Target: copper-binding protein MbnP-like domain-containing protein from Tenacibaculum.

Target sequence: MNKILSLVAAATLLVSVSCSNNDDELALKGKNDISVEFDHAMADGDFILGTTYTLNDEKITPDALDYIVGNFTLTNEEGKEVAVPGFYIISEGGGTKVKNLKVDLKDVPAGKYTKMKFGIGVDKKTYLNHEETYKTDESGDNIDLWVAARKYGLTWSWTAGYKNLAFEGSFTSQTNKEETGYAVHLANTVLYQEITLAIEHVAVSEENAPQIHLKVDVSKTLAGKNTIKLSEQSSIMGGVKAGKIFDNLLDHMFTVDHVHNSGAHH

Starting minibinder sequence: MKEEMYENFKSFGLTDEQAEALAEVVLSEEFSDWALPAYFMIVQAVEKGDEEFAEKLFENLKEELIGKSDRLKKAFGVE

A model of the two together, with the target as the first chain:
């Protein structure tokens, strides 16, 4: 099993031995799923809706975190790309929303994978393709992603399109001493970008379905490469500040925490 | 603000009257919840140099608001 190859670089001490009881030539055959879990953090702590955090000298109490991920592409150790098309909604839940932190990438060919790429939001090509369908009756009810995104508050009108990410709550600051609502809505298809992460110990076979755990540091949205103070603008839907928040998101908001290989299965 | 939005709309070829009416409708209480995000998407497409997409997004915004606003029907000559 090569599924923990880099960790197993420490387990290189196991390498020695083509000796025997091994699964060392269990050829990577067939296909299986890769699970990707989005573990939200607030810097070094857990991200929990309703918890108050101090960020940029402001006290922020989140009550919603929802975003769209999609267009997953895996690159194997030979450099071959495997596309897993489609979109998924990640949500911390709250209210009537169902919490979901997990993406299941179905039917990935067996192999050892070294990179994972995915997008935040909905790309221009997908938006334009769905627009043709939308214009048939102007409801959007026949577009599965639009229906799903609407349930999570990840849409405006069709003309304004999808929200790539929605981060909402309340805050106080030196200038806003009474609790004030904030809404960070990272519009839109124009700001769509893809993130590429190096991954290790991801080996897919009929007997192994890897689980990739991502750390998602939500504090980066406001306190990353760029500092964003909610007291200066509490409703952010576009413009310069939305662009700066998206730059923060691309700057290590998403990192690989660890990979779990489930060799034992029922 | 409104003045910058007005100038941007004129850059798409609108007359002074059309650009003013459109900006006021985009910023109105009735439409701003979604029309303002749509306007920002247009501006961002221009900033990224995607002029074809920006023009498409602009025409979509204009067409939808004209269909929903008597003021815009008058300003654009759509009875």
């Amino acid at each position: 099993m090569n599924k923990i190859l880099s960790l197993v670089a420490a387990a290189t001490l196991l390498v020695s031995v083509s000796c025997s009881n091994n699964d060392d030539e269990l050829a990577l055959k067939g296909k299986n799923d890769i699970s990707v879990e989005f573990d939200h953090a607030m810097a070094d702590g857990d991200f929990i809706l309703g918890t108050t955090y101090t960020l940029n000298d402001e006290k922020i109490t989140p009550d919603a975190l929802d975003y769209i991920v999609g267009n997953f592409t895996l690159t194997n150790e030979e450099g071959k790309e495997v596309a897993v098309p489609g979109f998924y909604i990640i949500s911390e839940g709250g209210g009537t929303k169902v919490k979901n932190l997990k993406v299941d990438l179905k039917d990935v060919p067996a192999g050892k994978y070294t990179k994972m790429k995915f997008g935040i939001g909905v790309d221009k090509k997908t938006y334009l393709n769905h627009e043709e369908t939308y214009k048939t009756d102007e409801s959007g009810d026949n577009i599965d992603l639009w229906v799903a995104a609407r349930k999570y508050g990840l849409t405006w009108s069709w003309t304004a399109g999808y929200k790539n990410l929605a981060f909402e709550g309340s805050f106080t600051s030196q200038t806003n001493k009474e609790e004030t609502g904030y809404a960070v809505h990272l519009a839109n298809t124009v700001l769509y970008q893809e993130i590429t992460l190096a991954i290790e110990h991801v080996a897919v076979s009929e007997e192994n379905a890897p689980q990739i755990h991502l750390k998602v540091d939500v504090s980066k949205t406001l306190a990353g490469k760029n500092t964003i103070k909610l007291s200066e603008q509490s409703s952010i839907m576009g413009g310069v500040k939305a662009g700066k928040i998206f730059d923060n998101l691309l700057d290590h908001m998403f990192t690989v925490d660890h990979v779990h290989n489930s060799g034992a299965h029922h | 603000m409104k003045e910058e939005m007005y100038e941007n709309f004129k850059s798409f070829g609108l007359t002074d009257e059309q650009a003013e009416a459109l900006a006021e409708v985009v910023l109105s209480e009735e439409f701003s919840d979604w029309a303002l995000p749509a306007y920002f998407m247009i501006v961002q497409a221009v900033e990224k140099g995607d002029e074809e997409f920006a023009e498409k997004l602009f025409e979509n915004l204009k067409e939808e608001l004209i269909g929903k606003s008597d003021r815009l029907k008058k300003a654009f000559g759509v009875e």

All structures and effects described here were predicted, not measured, and real binding may differ.

## Step 1: Phe40 and Met41

Phe40→Tyr and Met41→Glu altered binder helix 3, where Phe40 had rested on target Met237 and Gly238, and Met41 on target Ala160, Asn188 and Val190. The pair was predicted to weaken binding, so the starting design remained the baseline. Tyr40 kept the same partners, while Glu41 left Ala160 and hydrogen-bonded to target Thr189 and the Val190 backbone. Partly burying a charge may have cost more than these bonds returned.

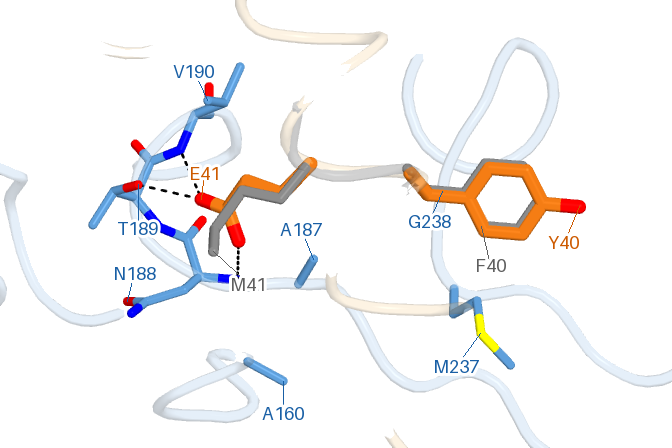
Met41→Glu and Phe40→Tyr near target Asn188, Val190 and Met237, with old side chains gray, new ones orange and target residues blue. Here and below, any dashes link polar atoms that lie close in one sampled model; some don't hold up in repeat predictions, and the text doesn't count them.

## Step 2: Asp33, Met41, Phe53 and Glu64

Asp33→Ser and Met41→Gln accompanied Phe53→Trp and Glu64→Gln in helix 4. Phe53 had nestled among target Lys124, Tyr127, Leu128, Thr189 and Val190, and Glu64 had hydrogen-bonded to target Thr159. The modelled interface deteriorated sharply, and the binder could not be placed reliably. Tryptophan was possibly too bulky for its site.

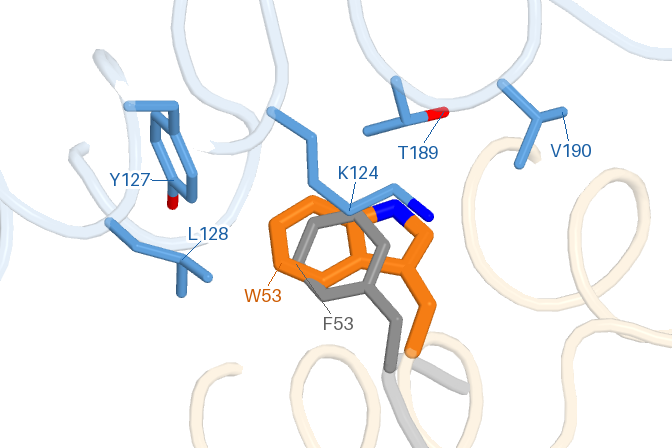
Phe53→Trp among target Lys124, Tyr127 and Leu128.

## Step 3: Leu36, Ala38, Lys48 and Leu57

The mutations were Leu36→Ile, Ala38→Leu, Lys48→Met and Leu57→Phe. On the target, Leu36 had touched Met237, Ala38 had sat against Thr159 and Ala160, and Lys48 had hydrogen-bonded to the Val190 backbone. Predicted binding weakened greatly, with no dependable complex. Crowding at position 38, or methionine's inability to replace the lysine's bond, may have contributed.

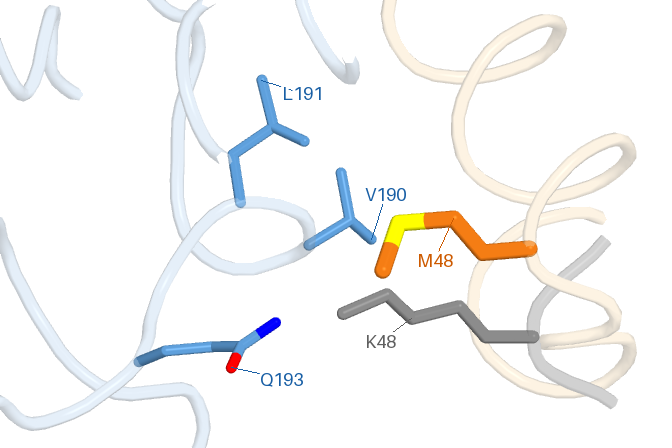
Lys48→Met beside target Val190 and Leu191.

## Step 4: Phe40, Gln44, Lys56 and Leu57

Phe40→Tyr returned with Gln44→Arg, Lys56→His and Leu57→Gln. Gln44 had hydrogen-bonded to target Asn188, Lys56 had paired with target Glu131 close to the like-charged Lys135, and Leu57 had only grazed target Tyr127 and Val190. The modelled interface improved, and this design became the baseline.

Tyr40 lay against target Gly238 and Gly239, whose backbones accepted hydrogen bonds from Arg44. His56 hydrogen-bonded to target Glu131, and Gln57 to target Tyr127 and the Thr159 backbone. The new bonds and reduced repulsion probably helped, although no single mutation could be credited.

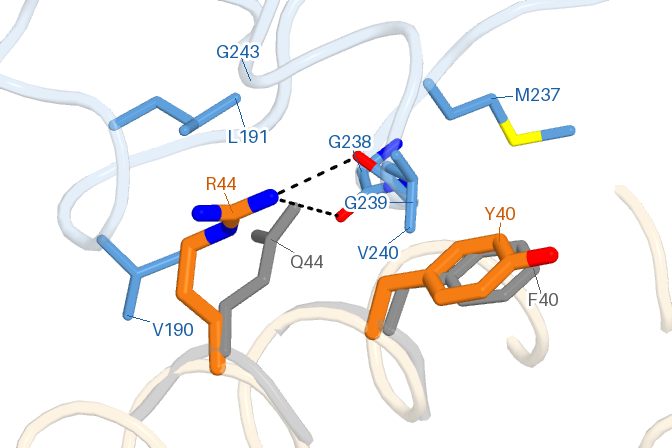
Gln44→Arg and Phe40→Tyr near target Val190, Gly238 and Gly239.

## Step 5: Gln57 and Leu61

In helix 4, Gln57→Glu charged the residue bridging target Tyr127 and Thr159, and Leu61→Phe enlarged one that skimmed Thr159. Binding was predicted to weaken substantially. Phe61 packed against Thr159, but Glu57 lost the backbone bond and lay near target Glu131. A carboxylate cannot donate hydrogen bonds as an amide does, and repulsion likely added to the cost.

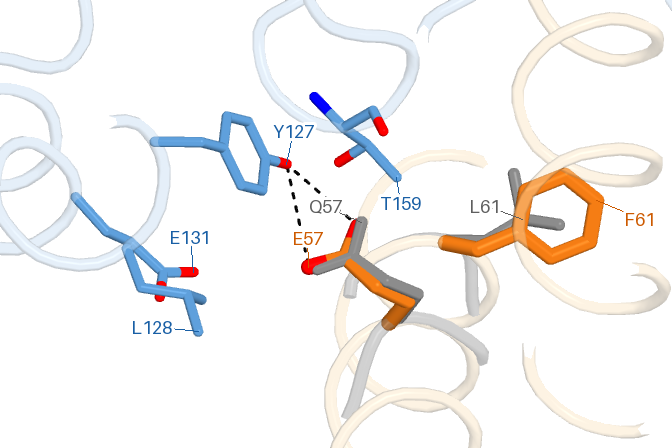
Gln57→Glu and Leu61→Phe with target Tyr127, Glu131 and Thr159.

## Step 6: Asp33, Arg44, Gln57 and Leu61

This step combined Asp33→Lys, Arg44→Leu, Gln57→Glu and Leu61→Ala. Binder loop residue Asp33 had bonded through its backbone to target Trp156, and Arg44 had reached target Gly238 and Gly239. The modelled interface deteriorated markedly. Those bonds disappeared and Glu57 again approached target Glu131, all plausible penalties.

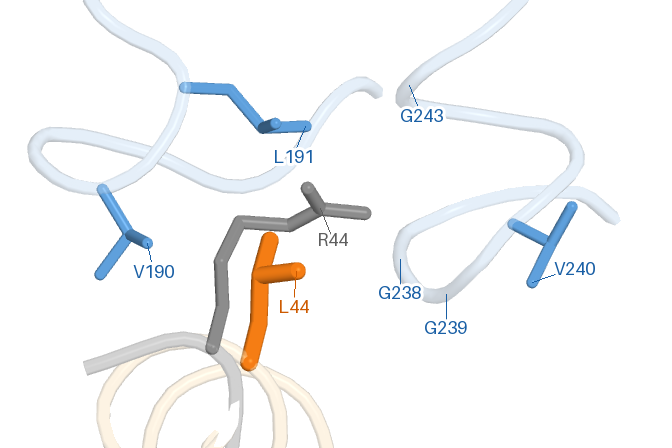
Arg44→Leu near target Val190, Leu191 and Gly239.

## Step 7: Pro37, Asp50, Phe53 and Glu64

Pro37→Lys, Asp50→Gln, Phe53→Lys and Glu64→Asp came next. Pro37, in helix 3, had fitted against target Trp156, Ala160 and Met237, while loop residue Asp50 had formed a salt bridge with target Lys124. Predicted binding weakened severely, and no reliable arrangement emerged. Lysines probably suited neither of the largely nonpolar sites they entered.

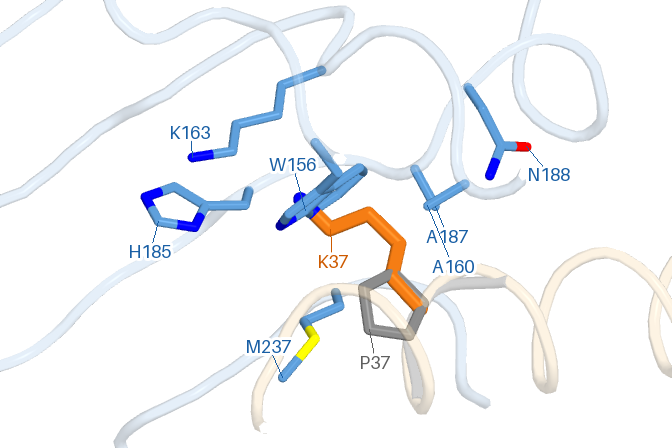
Pro37→Lys, overlaid on the baseline pose, near target Trp156, Ala160 and Met237.

## Step 8: Tyr40, Arg44, Gln57 and Glu64

Tyr40→His and Arg44→Lys replaced the residues touching target Gly238 and Gly239, alongside Gln57→Glu and Glu64→Asp. A large deterioration of the modelled interface followed. His40 retained only target Gly238 and Lys44 only target Val190, while Glu57 neared target Glu131. Lysine apparently lacked arginine's reach, though repulsion at position 57 could also explain the result.

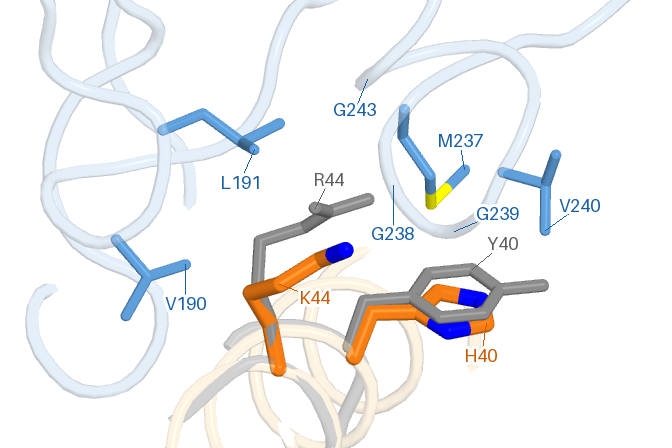
Arg44→Lys and Tyr40→His beside target Val190, Gly238 and Gly239.

## Step 9: Met41 and Lys68

Met41→Gly removed a side chain lying on target Asn188 and Val190, and Lys68→Gln changed a helix 4 residue with no consistent target partner. Together they were predicted to strengthen binding, and both entered the baseline.

Gly41 made little contact, but Tyr40, Gln57 and Asn60 gained packing against target Met237, Tyr127 and Thr159, respectively. Arg44 lost its bond to target Gly238. Removing bulk may have let the helices settle more snugly, although the two mutations were not separated.

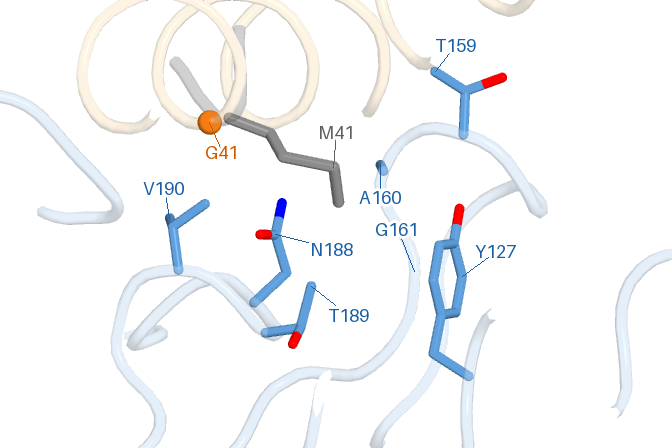
Met41→Gly opposite target Asn188 and Val190.

## Step 10: Ala45, Asp50, Glu63 and Glu64

Ala45→Phe and Asp50→Glu were joined by Glu63→Tyr and Glu64→Gln. In helix 4, Glu63 had formed a salt bridge with target Lys135, and Glu64 had hydrogen-bonded to target Ser157 and Thr159. The modelled interface deteriorated greatly, leaving the binder's position uncertain. Losing these carboxylates, or crowding target Val190 with Phe45, may have been responsible.

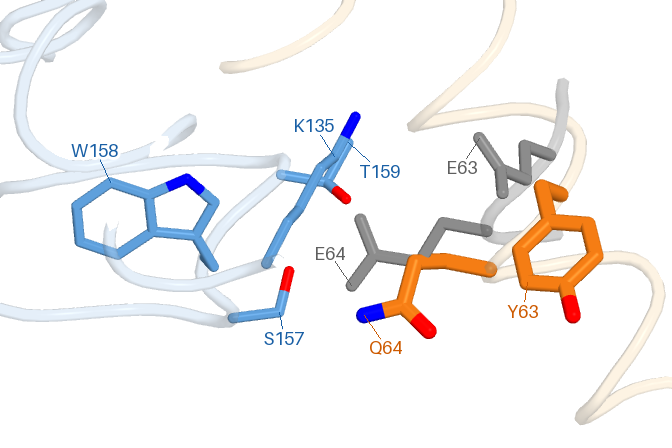
Glu64→Gln and Glu63→Tyr near target Lys135, Ser157 and Thr159.

## Step 11: Tyr40, Lys48, Asp50 and Leu61

The mutations were Tyr40→Phe, Lys48→Ala, Asp50→Gly and Leu61→Ile. Lys48 had held the target's Val190 backbone, and Asp50 its Lys124. Binding was predicted to weaken considerably, and no trustworthy complex resulted. Alanine and glycine could not supply those side-chain links, which perhaps loosened this end of the interface.

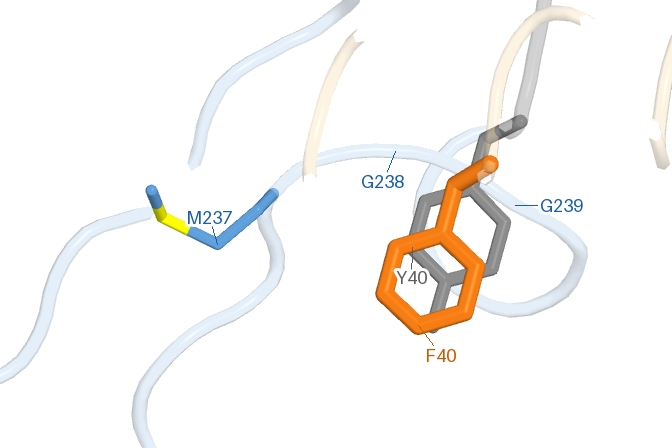
Tyr40→Phe by target Met237, Gly238 and Gly239.

## Step 12: Arg44 and Asn60

Arg44→Met and Asn60→His replaced hydrogen-bonding residues: Arg44 had engaged target Gly239, and Asn60 target Glu131 and Lys135. The modelled interface deteriorated steeply. Met44 still lay on target Val190 and Leu191, and His60 still bonded to Glu131. However, both Gly239 and Lys135 lost their binder partners, suggesting that packing could not replace the polar links.

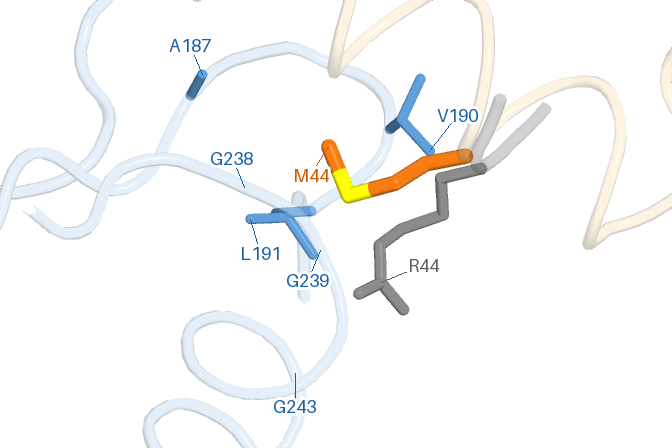
Arg44→Met among target Val190, Leu191, Gly238 and Gly239.

## Step 13: Gly41 and Arg44

Gly41→Met restored bulk where the binder had only brushed target Asn188 and Val190, and Arg44→Glu reversed the charge beside target Gly239. Predicted binding weakened. Met41 contacted target Ala160 and Asn188, and Glu44 retained a bond to the Gly239 backbone. Helix 4 lost contacts with target Tyr127, Lys135 and Ser157, consistent with methionine hindering a close fit, though the charge reversal may also have mattered.

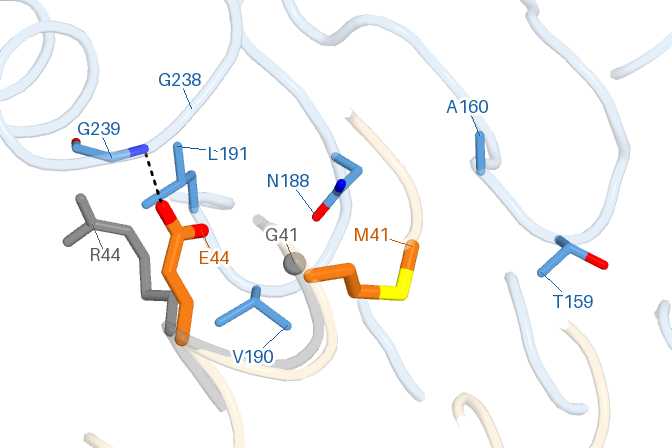
Arg44→Glu and Gly41→Met near target Ala160, Asn188 and Gly239.

## Step 14: Tyr40, Gly41, Phe53 and Glu63

Tyr40→Phe, Gly41→Glu, Phe53→Leu and Glu63→Lys were made together. Phe53 had covered target Lys124, Tyr127, Leu128 and Val190, and Glu63 had paired with target Lys135. The modelled interface deteriorated severely, with no well-defined placement. Reduced packing at position 53 and repulsion from Lys135 were possible causes.

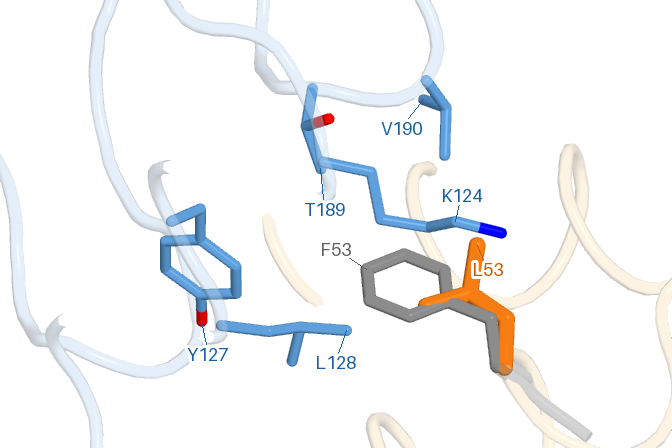
Phe53→Leu, overlaid on the baseline pose, near target Lys124, Tyr127 and Leu128.

## Step 15: Tyr40 and His56

Tyr40→Phe and His56→Lys restored starting residues where the binder touched target Met237 through Gly239 and target Glu131, respectively. The reversions were predicted to weaken binding greatly. Phe40 kept its packing, but Arg44 lost its bond to Gly239. Lys56 paired with Glu131 yet sat near target Lys135, which lost its salt bridge to binder Glu63. Repulsion, the missing hydroxyl or both may have been involved.

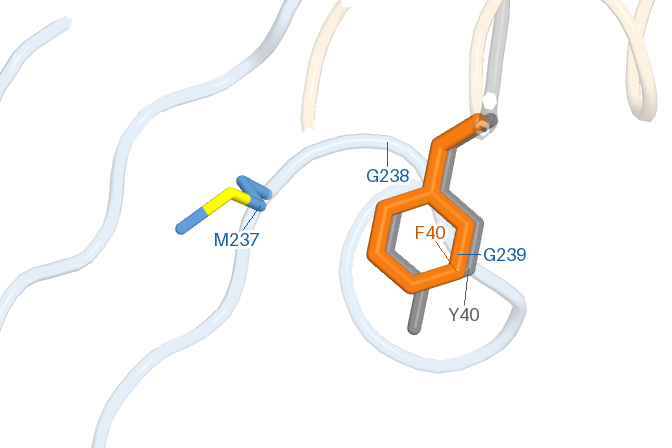
Tyr40→Phe against target Met237, Gly238 and Gly239.

## Step 16: Arg44, Asp50, Phe53 and Leu61

Arg44→Leu, Asp50→Ala, Phe53→Leu and Leu61→Ala shrank side chains whose target partners included Gly239, Lys124, Tyr127 and Leu128. The modelled interface deteriorated substantially. The Gly239 bond and Lys124 salt bridge vanished, and Leu53 touched only target Lys124 and Thr189. Added packing around target Val190 apparently did not compensate.

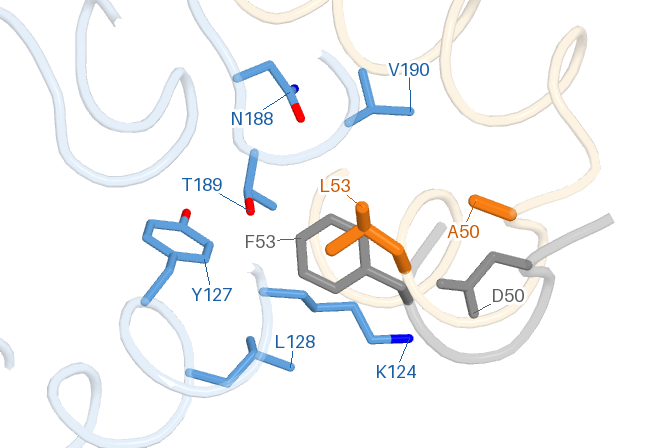
Phe53→Leu and Asp50→Ala near target Lys124, Tyr127 and Leu128.

## Final design and target preferences

The best design came from step 9 and was predicted to bind far more strongly than the start. It carried Phe40→Tyr, Met41→Gly, Gln44→Arg, Lys56→His, Leu57→Gln and Lys68→Gln.

Final sequence: MKEEMYENFKSFGLTDEQAEALAEVVLSEEFSDWALPAYYGIVRAVEKGDEEFAEHQFENLKEELIGQSDRLKKAFGVE

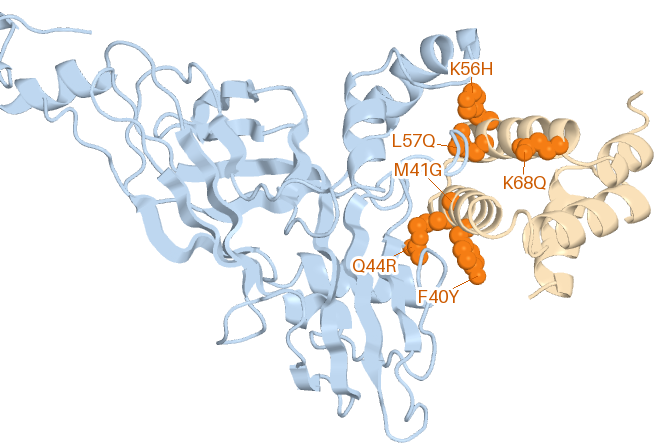
The final complex, with the target pale blue, the binder pale orange and side chains differing from the start as orange spheres.

Because mutations came in groups, preferences at single positions remained inferences. In binder helix 3, the predictions favored compact Pro37 and Ala38 against the target's Trp156–Ala160 loop, little bulk at position 41, and aromatic Tyr40 with long, hydrogen-bond-donating Arg44 at the target's glycine pair. In helix 4, they favored the Phe53 ring against target Tyr127 and Leu128, and neutral polar side chains at 56, 57 and 60. Binder Lys48 held the target's Val190 backbone, while acids at 50, 63 and 64 engaged target Lys124, Lys135 and Ser157/Thr159, respectively.

The predictions disfavored designs with glutamate at binder position 41 or 57, lysine at 37 or 56, or any tested replacement for Arg44, Asp50 or Phe53.